Scientist: What is the target?

Colleague: A VapC family toxin from a type II toxin-antitoxin system in a Bacillota bacterium. The site is a mostly helical, largely hydrophobic surface with some charged residues.

Scientist: The target sequence is MIFVDTSALVAMADRSDYYHVPAADYLRSLTIAAGGLVITEYVLDYVLDETFTRLRLTIGHSPAAAFGNAIMTSNLYTVVNVDARIFRLAWGWFKKYDDKDFSFTDCTSFVVMKALKLEKAFTFDRHFAQAGFACCPGNDMG

Our starting template, a 72-residue minibinder, is QNPSVSKYASFLLEIIVQDYTAKLDSGKKYSQKELKEMRDQLKLIIIIARKADLEQAEKLEKLLKRVKKMMN

Modelled complex:
Amino acid sequence: MIFVDTSALVAMADRSDYYHVPAADYLRSLTIAAGGLVITEYVLDYVLDETFTRLRLTIGHSPAAAFGNAIMTSNLYTVVNVDARIFRLAWGWFKKYDDKDFSFTDCTSFVVMKALKLEKAFTFDRHFAQAGFACCPGNDMG
Amino acid sequence: QNPSVSKYASFLLEIIVQDYTAKLDSGKKYSQKELKEMRDQLKLIIIIARKADLEQAEKLEKLLKRVKKMMN
């Protein structure tokens, strides 16, 4: 199982991003098992909202609906809801590590990863390594 | 990448490609109704892929051929 960080999604989204090719190559090199991609509900919702809005406006309802249905019925995700408990734990991390540049989103990610005993993240954000997680793809972080 | 399609399209298309690949490699026997639904869904998704990511479009076209062969 691998945690999907927003920095990897941003890298894939922009061909001019320094990490675009490493991100795309890494994702294509994976054989994703059932539930193998761990993603928070708010990240997936944001991605899908942007995508459905764009596709509906530019291509049409039927292709957009077929695309959305394929994504929503896929068993390749483990979708994690950031509830009040995870939020409070993330707030504790954010306050505790005042000597780090952790965003609040980083802290929610770290709490989720610890709760699920995940060791690996699909990320280009070095904060994941600072928090004790493996960043994938490796060595591309420099 | 064509921003009129979605900036996340390549990520989401890889998920769809891997999901369909796993379905077709599973050895499951699908009904004709299920195969027709897969065929029709893949045809529509390929419209998006051709605008967003040609490499993924090629993979989806190969998957569509596999579904069509399983139909007859």

Colleague: All the structures and outcomes here are computed, and none is measured.

Scientist: What do the binder substitutions Tyr8 to Leu and Glu55 to Gln do?

Colleague: The design ranks far worse. In the binder's first helix, Leu8 touches the target's Ala13 but loses the ring's contact with Leu9. In the third helix, neutral Gln55 gives up a salt bridge to the target's Arg28. Either could matter.

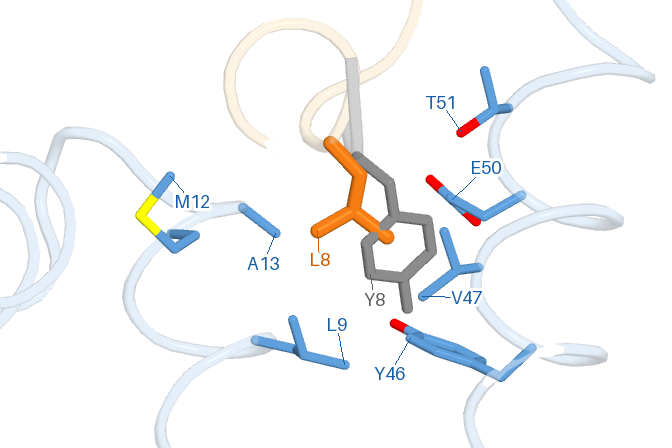
Tyr8 to Leu near Leu9, Ala13 and Tyr46, with the old side chain gray, the new one orange and target residues blue. Throughout, dashed lines are the polar contacts of just the one model drawn; the discussion ignores those that don't recur across predictions.

Scientist: And Ser6 to Lys with Glu55 to Met?

Colleague: The modelled interaction gets much weaker. Ser6, in the binder's opening loop, hydrogen-bonds to the target's Glu50 and Thr51, whereas the long lysine finds no steady partner. Met55 also forfeits the salt bridge.

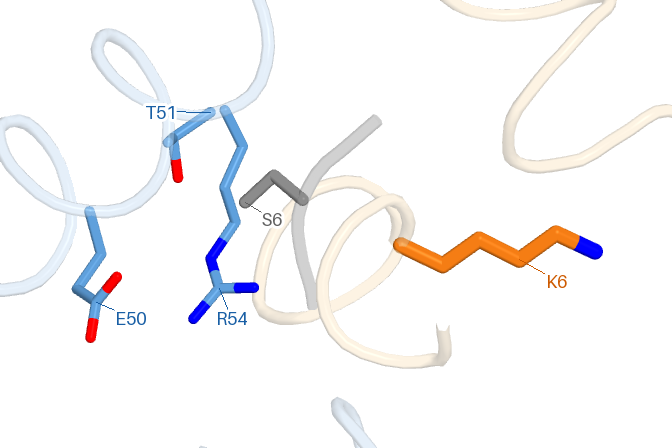
Ser6 to Lys beside the target's Glu50, Thr51 and Arg54.

Scientist: What about Gln18 to Met, Ile48 to Asn, Asp53 to Glu and Lys59 to Arg?

Colleague: Binding is predicted to diminish sharply. Polar Asn48, in the second helix, loses the target's Pro63 and Phe67, a plausible cost on a hydrophobic patch. Met18 drops hydrogen bonds to the target's backbone, Glu53 loses a salt bridge to Arg28, and Arg59 keeps a positive charge near that arginine.

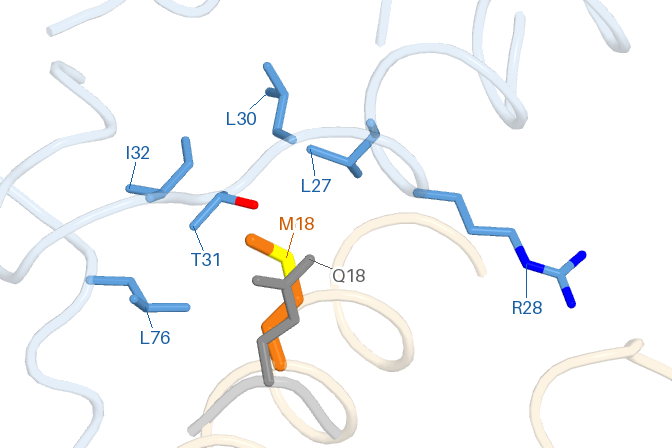
Gln18 to Met near the target's Leu30, Ile32 and Leu76.

Scientist: Suppose Asp19 goes to Tyr and Ile48 to Leu.

Colleague: That ranks far below the template. Tyr19 keeps the same target neighbors, Ser74 and Leu76, but Leu48 loses Ile59 and Pro63. Leucine is hydrophobic too, so branching may matter here.

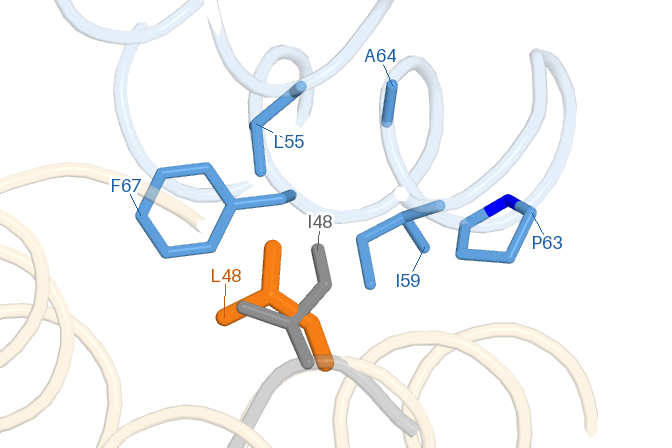
Ile48 to Leu among the target's Leu55, Ile59, Pro63 and Phe67.

Scientist: How do Lys7 to Arg and Leu44 to Gly fare?

Colleague: The design is less likely to bind, by the model. Arg7 loses the target's Glu50. Glycine removes the side chain lying against the target's Ser62, Pro63 and Ala66, and may also loosen the binder's second helix.

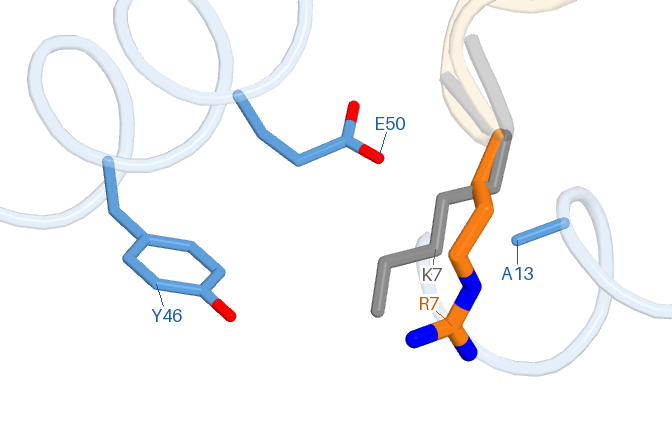
Lys7 to Arg near the target's Ala13, Tyr46 and Glu50.

Scientist: Take Leu12 to Met and Gln41 to Arg.

Colleague: The modelled interaction weakens greatly. Met12 keeps leucine's hydrophobic target partners, including Val47, Phe67 and Ile71, while Arg41 loses a hydrogen bond to the backbone of the target's Ala66. That bond or methionine's flexibility might contribute, but the contacts hardly explain so large a drop.

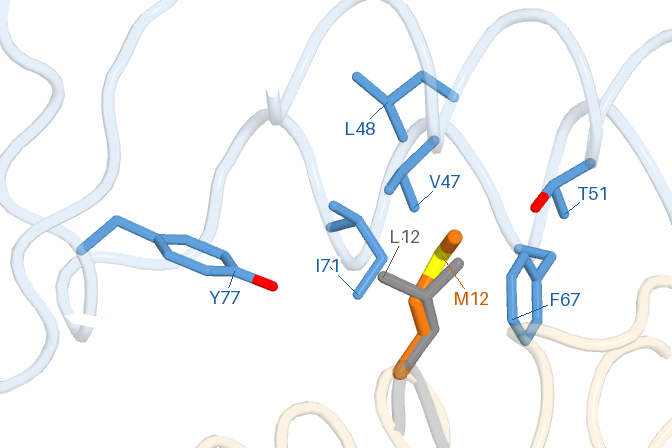
Leu12 to Met among the target's Val47, Phe67 and Ile71.

Scientist: What follows from Gln1 to Glu, Leu12 to Asn, Leu13 to Val and Ile48 to Leu?

Colleague: It ranks far worse. The model cannot place the binder reliably, so there are no new contacts to read. The template's Leu12, Leu13 and Ile48 all touch the target's Phe67, and disturbing them together, with a polar side chain at 12, may undo that cluster.

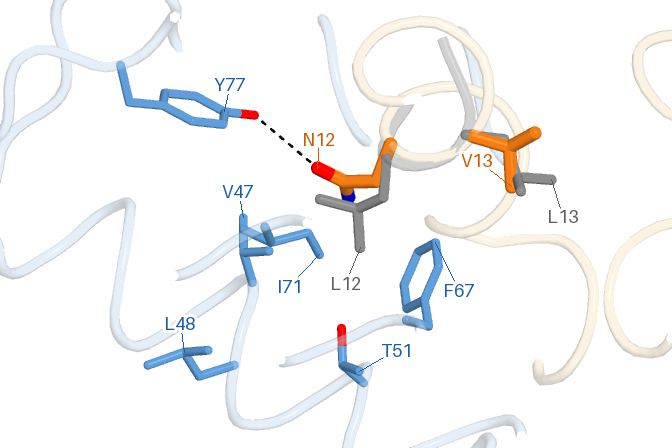
Leu12 to Asn and Leu13 to Val near the target's Val47, Phe67 and Ile71.

Scientist: How about Ala9 to Ile, Glu14 to Gln, Ile16 to Ala and Gln41 to Ala?

Colleague: By the model, binding is much less likely. Ile9 gains the target's Leu55 and Phe67, and Gln14 hydrogen-bonds to its Arg28 backbone. But the alanines give up most contact with the target helix spanning Ala66 to Ile71, which probably outweighs those gains.

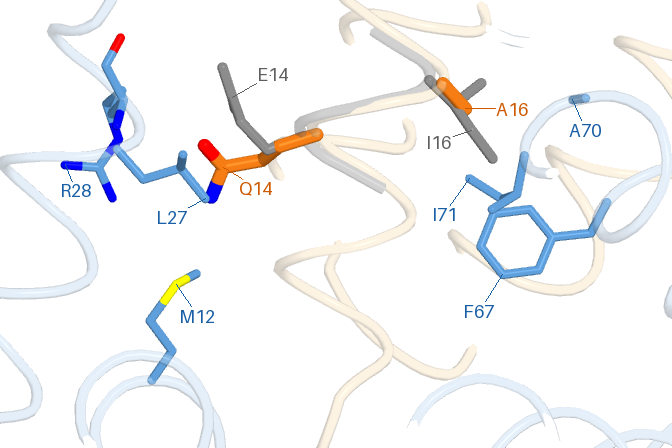
Glu14 to Gln and Ile16 to Ala, with the target's Leu27, Arg28, Phe67 and Ile71.

Scientist: And Lys7 to Arg, Gln18 to Lys, Gln41 to Asn and Lys68 to Glu?

Colleague: The modelled interaction gets weaker. Arg7 hydrogen-bonds to the target's Tyr46, and Lys18 to its backbone at Leu27, Arg28 and Leu30. The shorter Asn41, though, loses its bond to Ala66, and position 68 stays off the interface. New hydrogen bonds don't guarantee a better prediction.

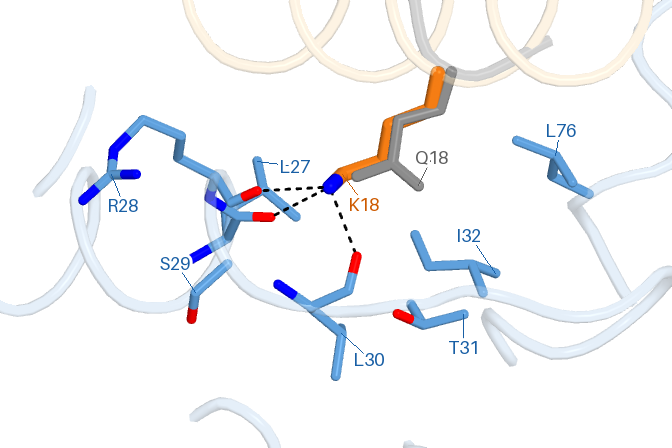
Gln18 to Lys near the target's Leu27, Arg28 and Leu30.

Scientist: What happens with Gln1 to Asn, Phe11 to Ile, Asp53 to Glu and Glu55 to Gln?

Colleague: They are predicted to diminish binding greatly. Ile11 still meets the target's Leu9, Met12 and Leu27, though it may fill that space less well than a ring. Both salt bridges to the target's Arg28 also go, while position 1 has no steady partner either way.

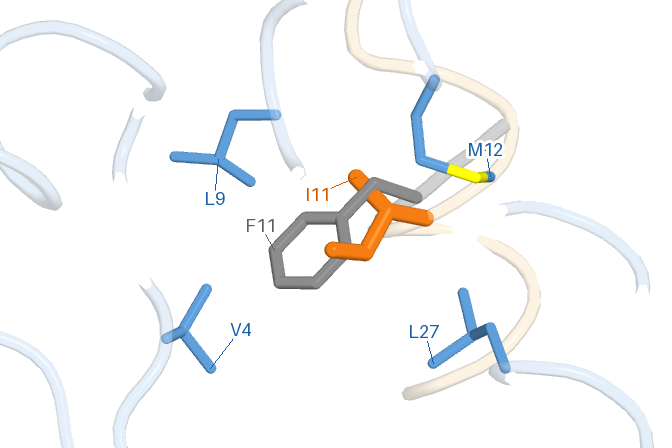
Phe11 to Ile among the target's Leu9, Met12 and Leu27.

Scientist: Consider Tyr8 to Met with Ser10 to Met.

Colleague: The pair ranks far worse. Met10 reaches the target's Ala24, but Met8 loses Glu50, and the binder's Ser6 loses its bonds to Glu50 and Thr51. The tyrosine ring may help seat the neighboring loop.

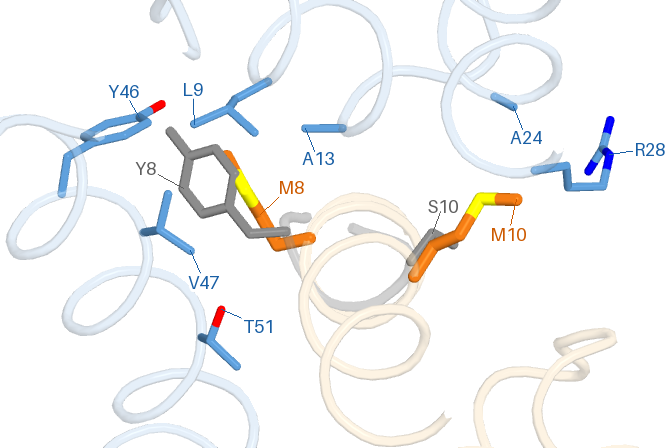
Tyr8 to Met and Ser10 to Met near the target's Leu9, Ala24 and Tyr46.

Scientist: What of Val5 to Ile, Lys7 to Arg, Leu44 to Gly and Ile47 to Lys?

Colleague: Predicted binding diminishes steeply. Ile5 keeps the target's Leu55 and Ile59, Arg7 trades Glu50 for Tyr46, and Lys47 only grazes the target. Gly44 again gives up leucine's packing, but the contacts don't show why this drop exceeds the earlier one with glycine.

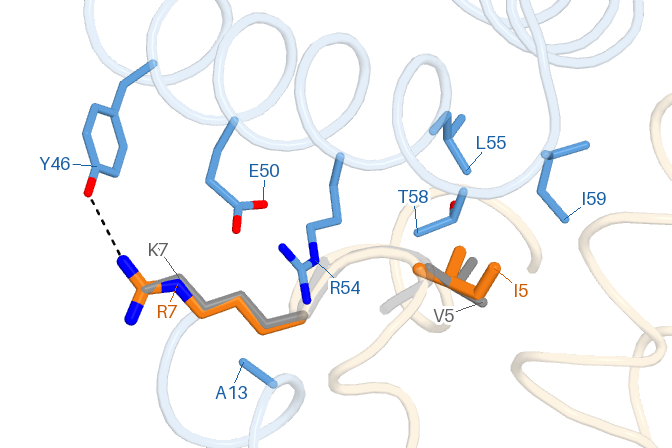
Val5 to Ile and Lys7 to Arg near the target's Tyr46, Leu55 and Ile59.

Scientist: And Ile16 to Phe with Ile47 to Val?

Colleague: This ranks worse. Phe16 keeps the target's Ala70 but loses Phe67 and Ile71, while position 47 remains marginal. Alongside the alanine round, that suggests position 16 suits a medium-sized aliphatic side chain.

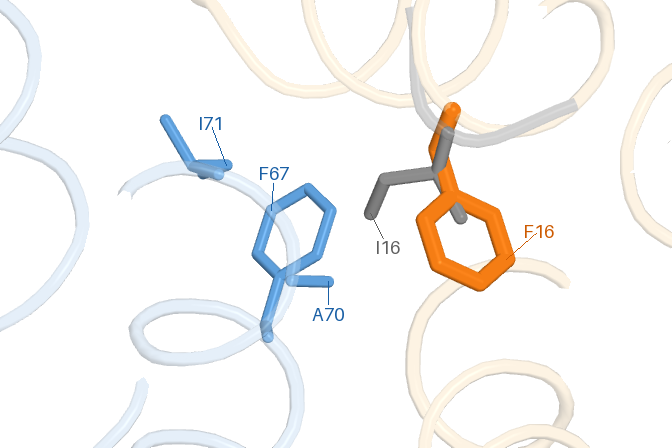
Ile16 to Phe beside the target's Phe67, Ala70 and Ile71.

Scientist: How do Ser4 to His, Ala9 to Val, Gln18 to Ile and Glu55 to Pro fare?

Colleague: They are predicted to boost binding, and this becomes the template. His4 makes a backbone hydrogen bond with the target's Thr58, Val9 reaches Phe67, and Ile18 swaps hydrogen bonds for hydrophobic contact with Leu76. The binder's Ser10 also bonds to the target's Met12 backbone. No single substitution can take the credit. Pro55 loses the salt bridge and Ser6 its bond to Glu50, so neither seems essential.

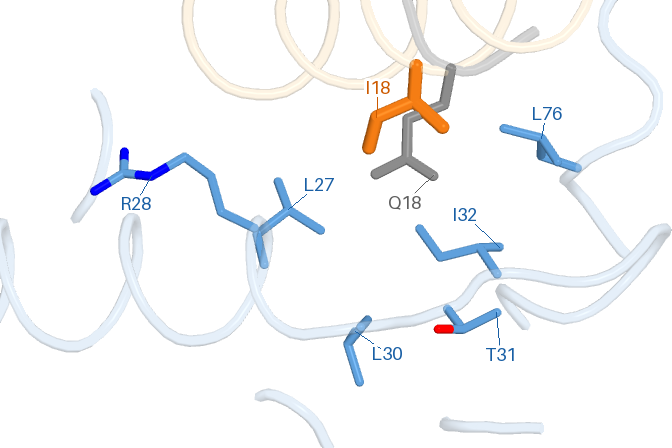
Gln18 to Ile near the target's Ile32 and Leu76.

Scientist: On that template, what about Asn2 to Arg and Pro3 to Ala?

Colleague: The modelled interaction gets stronger, so both carry forward. Arg2 has no steady partner, and Ala3 only brushes the target's Thr58 and Ile59. The binder's Tyr8 shifts from Tyr46 toward Thr6 and Val10, and its Val9 leaves Phe67. The effect may be indirect, through a resettled loop.

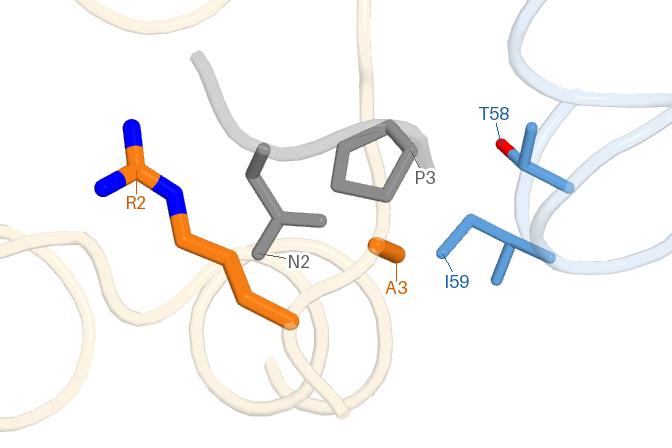
Pro3 to Ala and Asn2 to Arg near the target's Thr58 and Ile59, with the old binder laid onto the new pose.

Scientist: And Lys7 to Val, Ser10 to Trp, Asp19 to Asn and Ile48 to Met?

Colleague: The design is far less likely to bind, by the model, which finds no dependable placement. In the template, Lys7 touches the target's Val10, Ser10 bonds to Met12, Asp19 bonds to Ser74, and Ile48 meets Leu55, Pro63 and Phe67. Bulky tryptophan may not fit, but any of these could contribute.

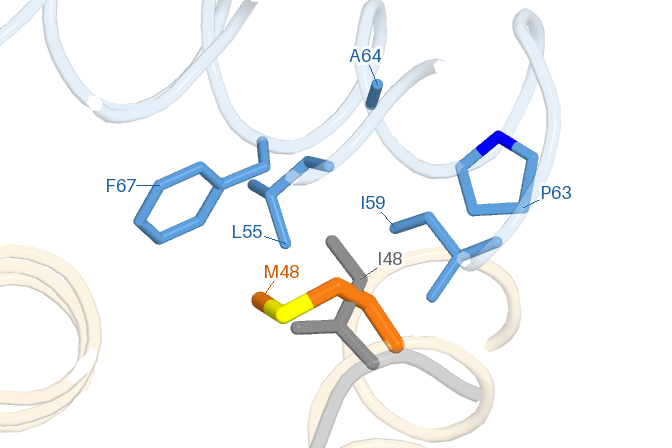
Ile48 to Met among the target's Leu55, Pro63 and Phe67.

Scientist: Which design is best overall?

Colleague: The one carrying Arg2, Ala3, His4, Val9, Ile18 and Pro55. It ranks far better than the start, with a confidently predicted interface. Its sequence is QRAHVSKYVSFLLEIIVIDYTAKLDSGKKYSQKELKEMRDQLKLIIIIARKADLPQAEKLEKLLKRVKKMMN

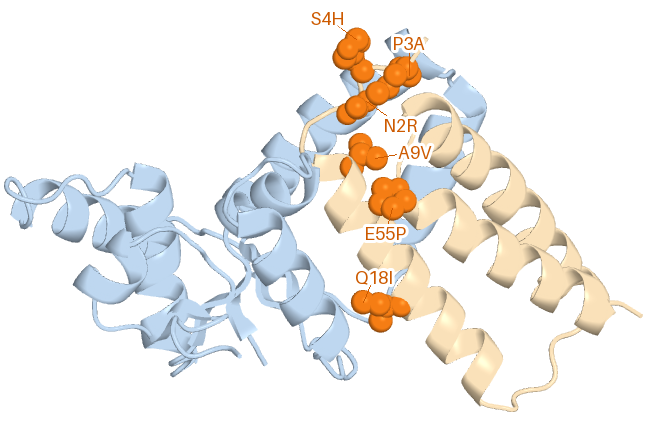
The final complex, target pale blue and binder pale orange, with side chains that differ from the start as orange spheres.

Scientist: So what does this target want from a binder?

Colleague: The predictions favor a hydrophobic face on two helices. The binder's aromatic Tyr8 and Phe11 sit around the target's Leu9, and its aliphatic Leu12, Leu13, Ile16, Ile45 and Ile48 surround Phe67. Binder Ile15 and Ile18 cover the target's Leu27 and Ile32, and Leu44 covers Pro63. Polar binder residues Ser6, Ser10, Asp19 and Gln41 hydrogen-bond to Thr51, the Met12 backbone, Ser74 and the Ala66 backbone, respectively.

Salt bridges to the target's Arg28 appear dispensable. Since substitutions always come in groups, the cautions are tentative, but the predictions disfavor removing those aromatic rings, enlarging the serines, replacing Gln41, putting glycine at 44, or changing the size, shape or polarity of Leu12, Ile16 and Ile48.